Reading the interface of a minibinder against UPF0346 protein LAR_0745

The starting design is an 89-residue minibinder that lays four strands and their neighbouring loops against UPF0346 protein LAR_0745 from Limosilactobacillus reuteri subsp. reuteri. All structures and outcomes here are a model's predictions, plausible but never checked by measurement.

Target sequence: MRMSFYQFLMTQRNPNSADEVQQFANNAFFDTTFPKHSEDFDEISHYLEENADYLPSMTIFDEAWQRYIDAMN

Starting binder sequence: PTLEQIKRVSKKQAGKVFEKDGVPITDEELDELIEEFFDEEKGPGHGKFELDGNILFITAFAEKYVLFADFDLDDIENPDVDVFKLAPN

Folding the sequences together gives this model.
Amino acid sequence: MRMSFYQFLMTQRNPNSADEVQQFANNAFFDTTFPKHSEDFDEISHYLEENADYLPSMTIFDEAWQRYIDAMN
Amino acid sequence: PTLEQIKRVSKKQAGKVFEKDGVPITDEELDELIEEFFDEEKGPGHGKFELDGNILFITAFAEKYVLFADFDLDDIENPDVDVFKLAPN
């Protein structure tokens, strides 16, 4: 079964975690404009750079993306 | 659409997902899971409904699963439903 990046990210939510990717997931849930069906790294990356005030660093997104790709394999 | 209709249609489609995935679940267990997904007394972090155009996007959390349901308001009986396990703590 293939999931979008957003769907993967929502499976990672953990309100009590210090993990930066899980904190990204916690905050992204409340982002009403997140591109929920995209599987395109460049589209999501561009979106986050322009809209994701809650994301401290794009390095966190890069790690989240790697976890997503690893989960899809 | 009413919450009751959303629950009933979501249950039907989630049951198909579990059957396809080979996950054993009784009808009673599935009822309980649907009530957990749509528990109105949980806080705002446990579920959301978002309307974008004519599609109602639902994201809902239970203890071990997340549900995504996309309802076309012109075709309520045929939502696109996915159910995924949450990562362990």

The binder's strands present a largely aromatic face. Its Phe68 rests on target Tyr6, Gln7 and Met10, its Phe61 on target Met10, Arg13 and Phe29, its Phe84 on target Met1, Met3 and Gln7, and its Phe57 on target His37. Binder Thr59 and Lys48 also meet target Phe29, and the lysine hydrogen-bonds to that residue's backbone and to target Tyr6.

Binder Glu50 forms a salt bridge with target Lys36, and the backbone of binder Gly45 bonds to target Arg13. The binder's tail, through Leu86, Ala87 and Asn89, follows the target from Thr11 to Asn14.

Each step changes the binder and is compared with the parent sequence, meaning the best design so far.

1. The complex between the target and the Pro44Glu variant is predicted to hold about as tightly as that of the parent sequence. Either side chain in this loop only grazes target Phe29 and Phe30, so the new charge has no evident partner. Elsewhere, binder Asp70 gains a hydrogen bond to target His37, while the tail loses contacts with target Gln12 and Asn14. Proline stays.

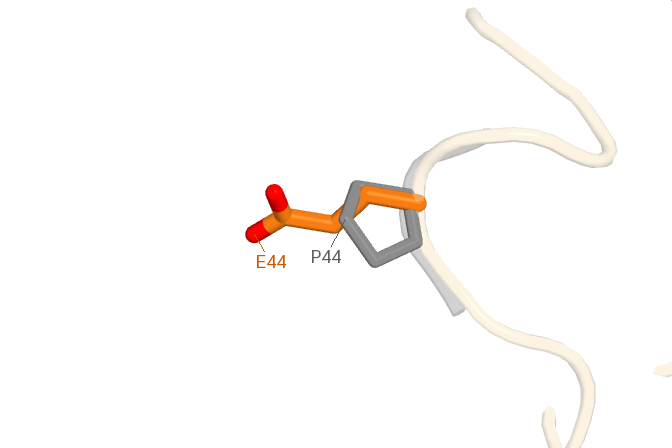
Pro44Glu, with the old side chain gray and the new one orange; target residues, blue in close-ups, are too distant to be drawn here. The close-ups each come from a single predicted structure, whose polar contacts are dashed; the text goes by what most predictions agree on, which may be fewer bonds.

2. Once Asn89Gln is made, the binder is expected to grip the target more tightly than the parent sequence does. At the binder's last position, asparagine hydrogen-bonds to target Asn14. Glutamine instead lies against Asn14 and bonds to the backbone of target Arg13. Its extra methylene plausibly gives the same amide a more useful reach in this setting. The change is carried forward.

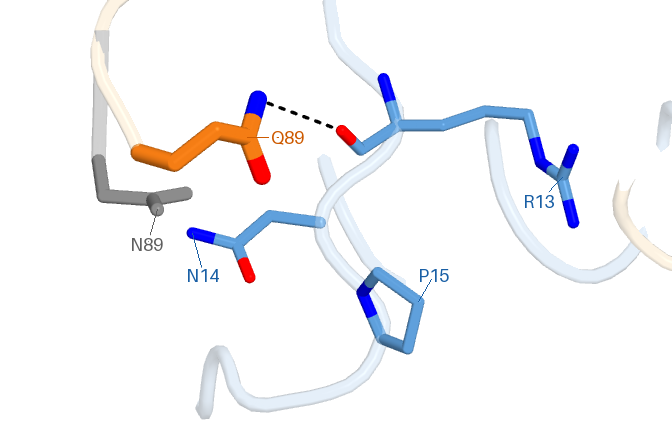
Asn89Gln beside target Arg13, Asn14 and Pro15.

3. In this model, Ala87His appears to leave the binder far worse at binding the target. This tail position keeps its backbone bond to target Thr11, but trades packing on target Gln12 for a hydrogen bond. Binder Gln89 loses its bond to target Arg13, and binder Phe68 leaves target Tyr6. The bulky ring may unsettle the tail at a cost that new contacts with target Thr11 and Asn14 do not repay. Alanine stays.

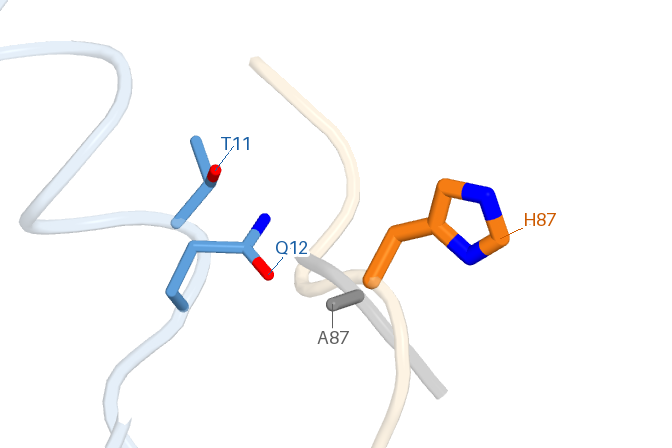
Ala87His with target Thr11 and Gln12.

4. The variant carrying Phe61Tyr, Phe68Val and Asp70His is predicted to bind far less tightly than the parent sequence. The model cannot place it reliably, so its contacts are unknown. In the parent, both phenylalanines reach from the strands onto target Met10, while binder Asp70 only skims target His37. Shrinking one ring and adding a hydroxyl to the other may spoil that packing, though no single change can be blamed. All are dropped.

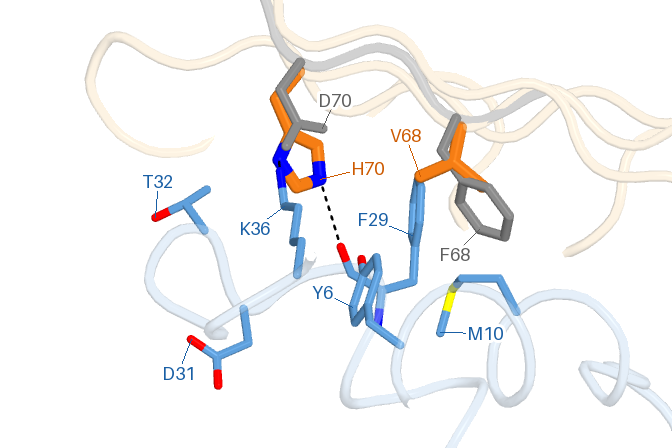
Phe68Val and Asp70His, with the old binder laid onto the new pose, near target Tyr6, Met10, Phe29, Asp31, Thr32 and Lys36.

5. With Gly45Met, Thr59Ile and Phe84His made, the binder is expected to grip about as tightly as the parent sequence does. Binder Met45 keeps the backbone bond to target Arg13 and adds packing on target Phe30. Binder Ile59 reaches target Met10 as well as Phe29, while binder His84 keeps target Met3 and exchanges Gln7 for Met1. Binder Phe68 loses target Tyr6. Gains and losses may cancel, and the parent is retained.

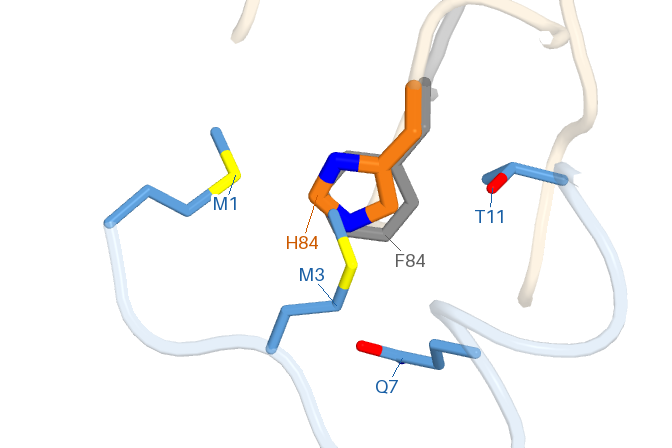
Phe84His among target Met1, Met3, Gln7 and Thr11.

6. Leu86Tyr appears, in the model, to make the binder worse at binding the target. Leucine sits against target Thr11, and tyrosine keeps that contact while adding packing and a hydrogen bond at target Arg13. Its neighbours pay, however: binder Ala87 loses its hold on target Thr11 and Gln12, and binder Gln89 its bond to Arg13. The larger ring probably pulls the tail out of line. Leucine stays.

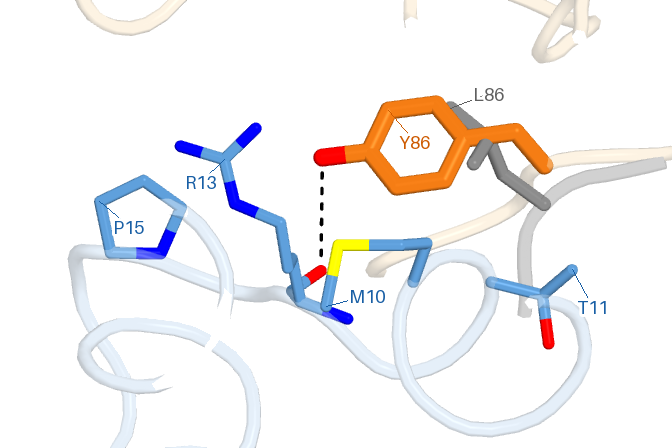
Leu86Tyr with target Met10, Thr11, Arg13 and Pro15.

7. The complex with the Pro1Met variant is computed to be slightly tighter than that of the parent sequence. Neither residue at the binder's first position makes a lasting contact with the target, so the interface does not explain this small gain. The change is carried forward.

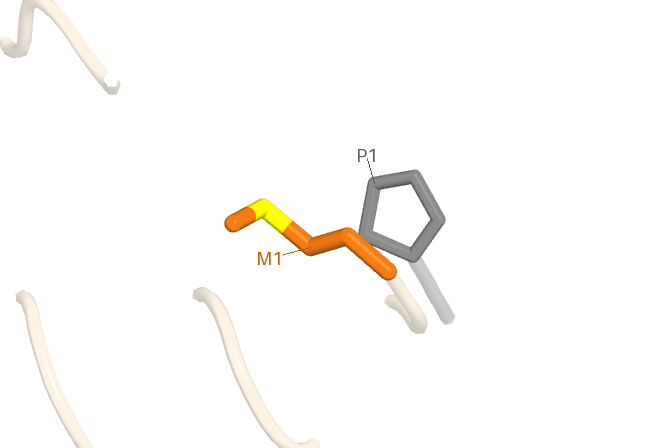
Pro1Met, with no target residue near enough to draw.

8. Once Glu50Asp, Phe68Glu and Asp70Gln are made, the predicted grip is far looser than that of the parent sequence. No dependable bound arrangement emerges. Among these strand positions, binder Asp70 has little contact to lose, but shortening binder Glu50 could strain its salt bridge to target Lys36. Glutamate at binder position 68 also puts a charge where a ring covered target Tyr6 and Met10, and burying an unpaired charge is generally costly. The effects cannot be separated, and none of the changes is kept.

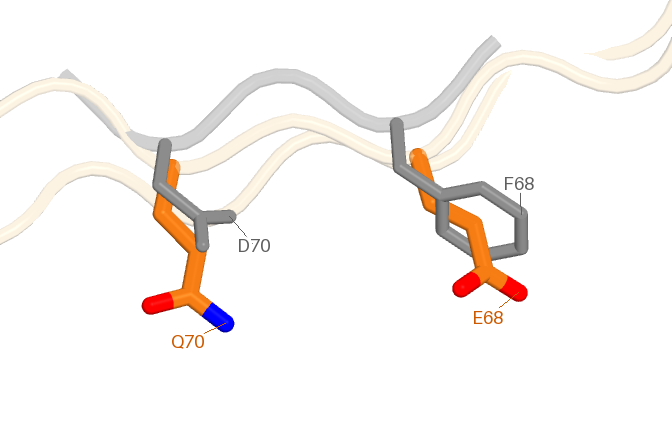
Phe68Glu and Asp70Gln, with the old binder laid onto the new pose and no target residue within drawing range.

9. In this model, Glu50Tyr, Thr59Phe and Phe84Thr together leave the binder far worse at binding. Its position on the target is again uncertain, so we reason from the parent sequence. Tyrosine cannot form the salt bridge to target Lys36, phenylalanine may crowd target Phe29, and threonine offers less surface to target Met3 and Gln7. Any of these could contribute, and the set is discarded.

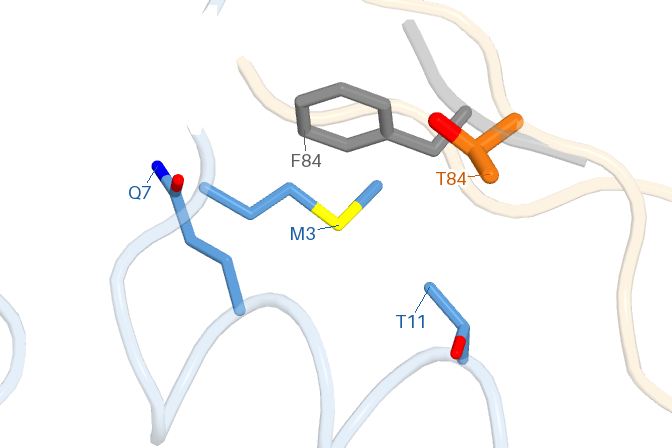
Phe84Thr with target Met3, Gln7 and Thr11.

10. The Asp82Glu variant is predicted to bind about as tightly as the parent sequence. Both acids, on the binder's fourth strand, merely brush target Gln7. The charge is unchanged and the extra length finds no new partner, so a neutral result is reasonable. Aspartate stays.

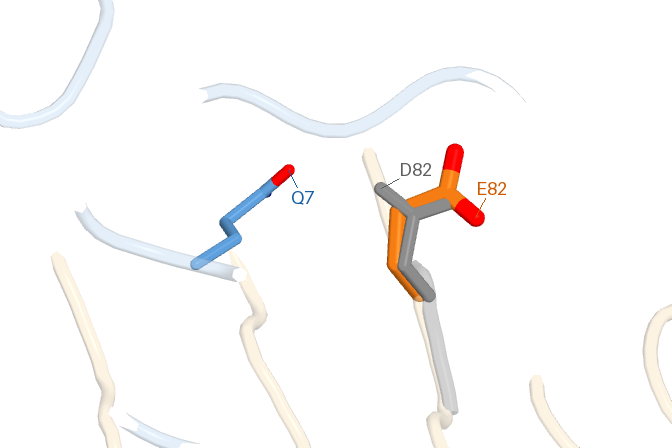
Asp82Glu beside target Gln7.

11. After Phe84Tyr, Ala87Pro and Gln89Asn, the binder is expected to grip far more loosely than the parent sequence does. Binder Tyr84 keeps target Met3 but moves from Gln7 to Met1 and Thr11. Binder Asn89 bonds to target Asn14 instead of Arg13. Binder Pro87 loses both the backbone bond to target Thr11 and the packing on Gln12. Proline lacks an amide hydrogen and restricts the backbone, making it a likely suspect, though it is not tested alone. The parent stands.

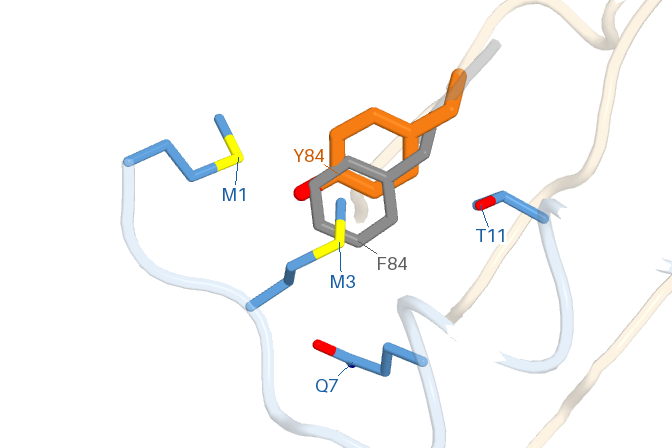
Phe84Tyr among target Met1, Met3, Gln7 and Thr11.

12. As modelled, Gly45Gln leaves the binder no better or worse at binding the target. This loop residue bonds to target Arg13 through its backbone, which glutamine can also do. New contacts from binder Asp70 to target His37 and from binder Asp82 to target Met1 bring no clear benefit. Glycine stays.

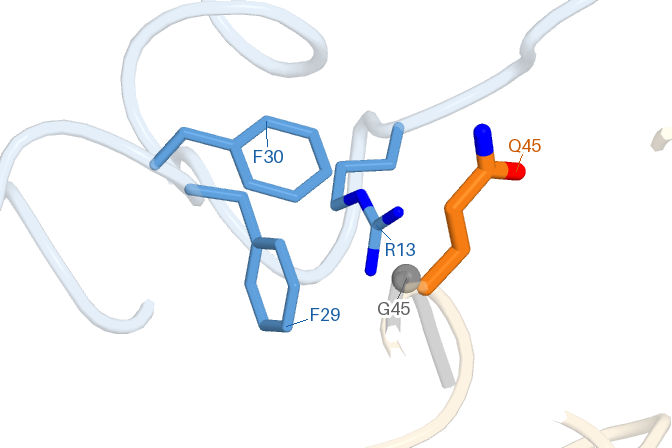
Gly45Gln with target Arg13, Phe29 and Phe30.

13. The complex with the Phe68Asn, Leu86Asn and Ala87His variant is predicted to be far weaker than that of the parent sequence. The model finds no trustworthy placement. Small polar amides replace hydrophobic side chains that covered target Tyr6, Gln7, Met10 and Thr11, which probably costs packing. However, Ala87His was already very damaging alone in step 3, so we cannot tell how much the asparagines add. All are dropped.

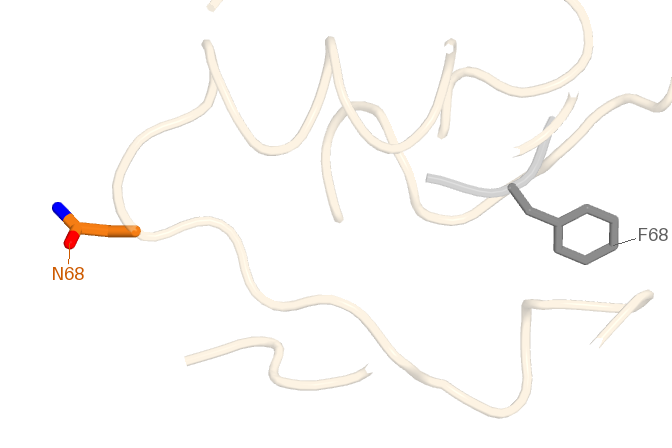
Phe68Asn, with the old binder laid onto the new pose and no target residue close enough to show.

14. Once Lys16Glu, Gly47Leu and Thr59Val are made, the binder is expected to grip more tightly than the parent sequence does. Binder position 16, in the first helix, has no steady target contact either way, and position 47, in the first strand, still only skims target Phe29. Valine keeps threonine's contact with Phe29 while replacing a hydroxyl with a methyl, which may better suit the ring. Binder Glu50 now also rests on target Thr32, and binder Phe57 on target Tyr6 and Lys36. The credit belongs to the group, and all three changes are carried forward.

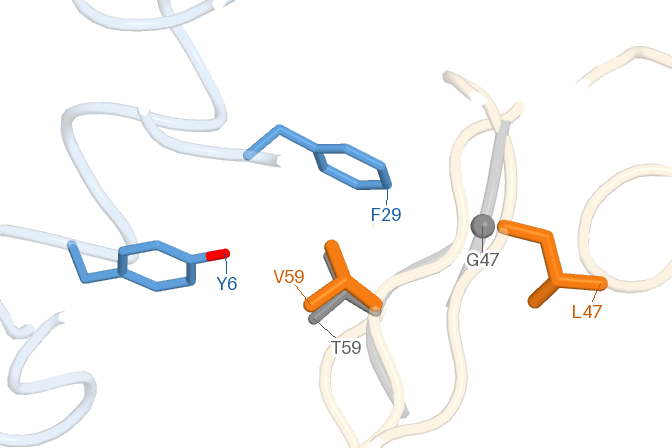
Thr59Val and Gly47Leu near target Tyr6 and Phe29.

15. In this model, Ala87Leu appears to leave the binder slightly worse at binding. The backbone bond to target Thr11 survives, but the packing on target Gln12 goes. Binder Gln89 also leaves target Asn14 and bonds to target Gln12 and Gln22. As with histidine, a larger side chain seems to displace the tail, though at much less cost here. Alanine stays.

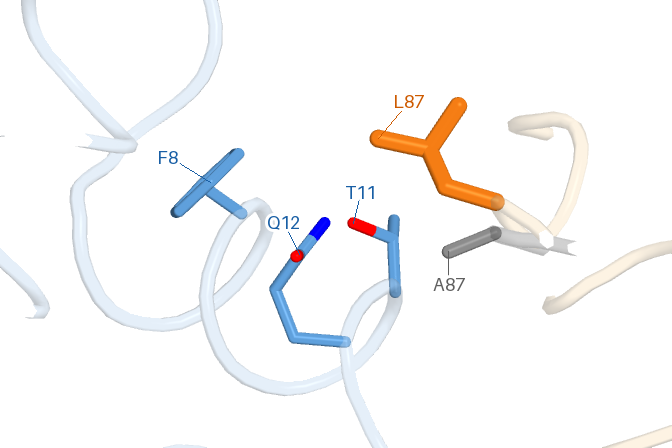
Ala87Leu with target Phe8, Thr11 and Gln12.

16. The Gln89Asn variant is computed to bind about as tightly as the parent sequence. In this parent, binder Gln89 both lies against target Asn14 and hydrogen-bonds to it, and asparagine keeps just the bond. Glutamine no longer bonds to target Arg13, which may be why its advantage from step 2 does not show here. Glutamine is retained.

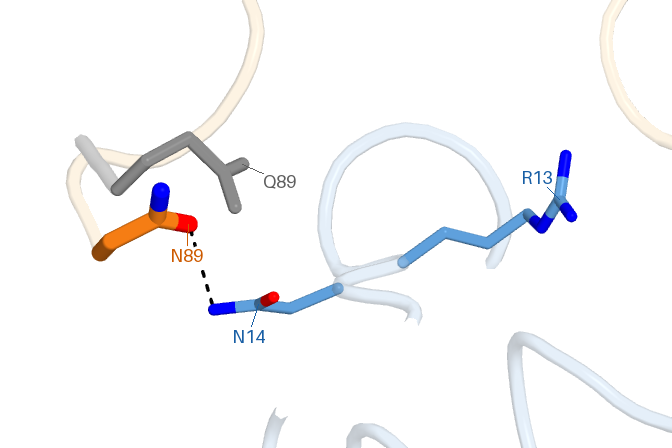
Gln89Asn beside target Arg13 and Asn14.

17. With Asp82Phe made, the predicted grip is about as tight as that of the parent sequence. Binder Asp82 by now hydrogen-bonds to target Gln7, which phenylalanine hardly reaches, while binder Asp70 gains a bond to target His37. The lost bond seems either unimportant or offset. Aspartate stays.

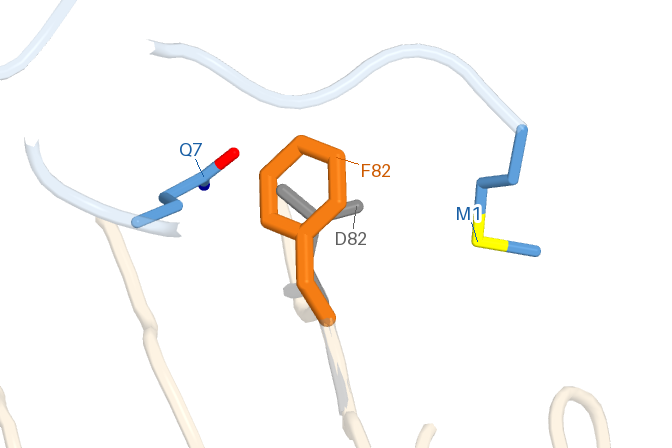
Asp82Phe with target Met1 and Gln7.

The best design overall comes from step 14. It carries Pro1Met, Lys16Glu, Gly47Leu, Thr59Val and Asn89Gln, has a confidently modelled interface, and is predicted to bind far better than the starting design.

Final binder sequence: MTLEQIKRVSKKQAGEVFEKDGVPITDEELDELIEEFFDEEKGPGHLKFELDGNILFIVAFAEKYVLFADFDLDDIENPDVDVFKLAPQ

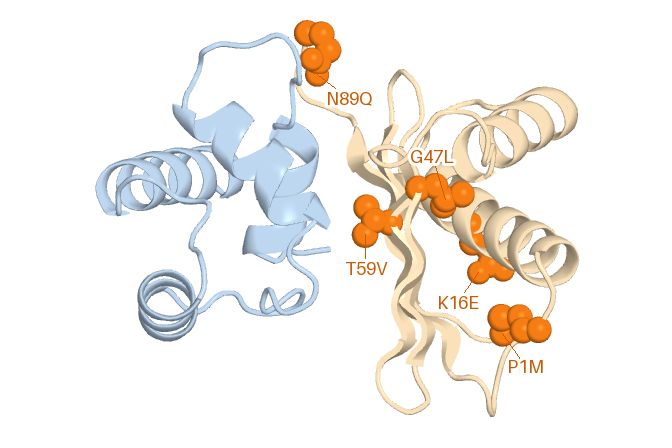
The final complex, with the target pale blue, the binder pale orange and side chains that differ from the start as orange spheres.

The predictions favor a hydrophobic strand face over target Tyr6, Met10 and Phe29, with phenylalanines at binder positions 57, 61 and 68 and a compact branched residue such as valine at 59. Binder Phe84 extends this face to target Met3 and Gln7. Alongside it, binder Lys48 supplies hydrogen bonds and binder Glu50 an acid for target Lys36. Every variant replacing binder Glu50, Phe61 or Phe68 fares far worse, although always with other changes present, and the roles of binder Lys48 and Phe57 are inferred from contacts alone.

In the binder's tail, the predictions favor leucine at 86, a small alanine at 87 with its backbone bonded to target Thr11, and an amide at 89 beside target Asn14. Binder positions 44, 45 and 82 tolerate the replacements tried. The changes to avoid appear to be small or polar residues in the aromatic centre, and bulk or proline in the middle of the tail, where an added contact can cost the neighbours theirs.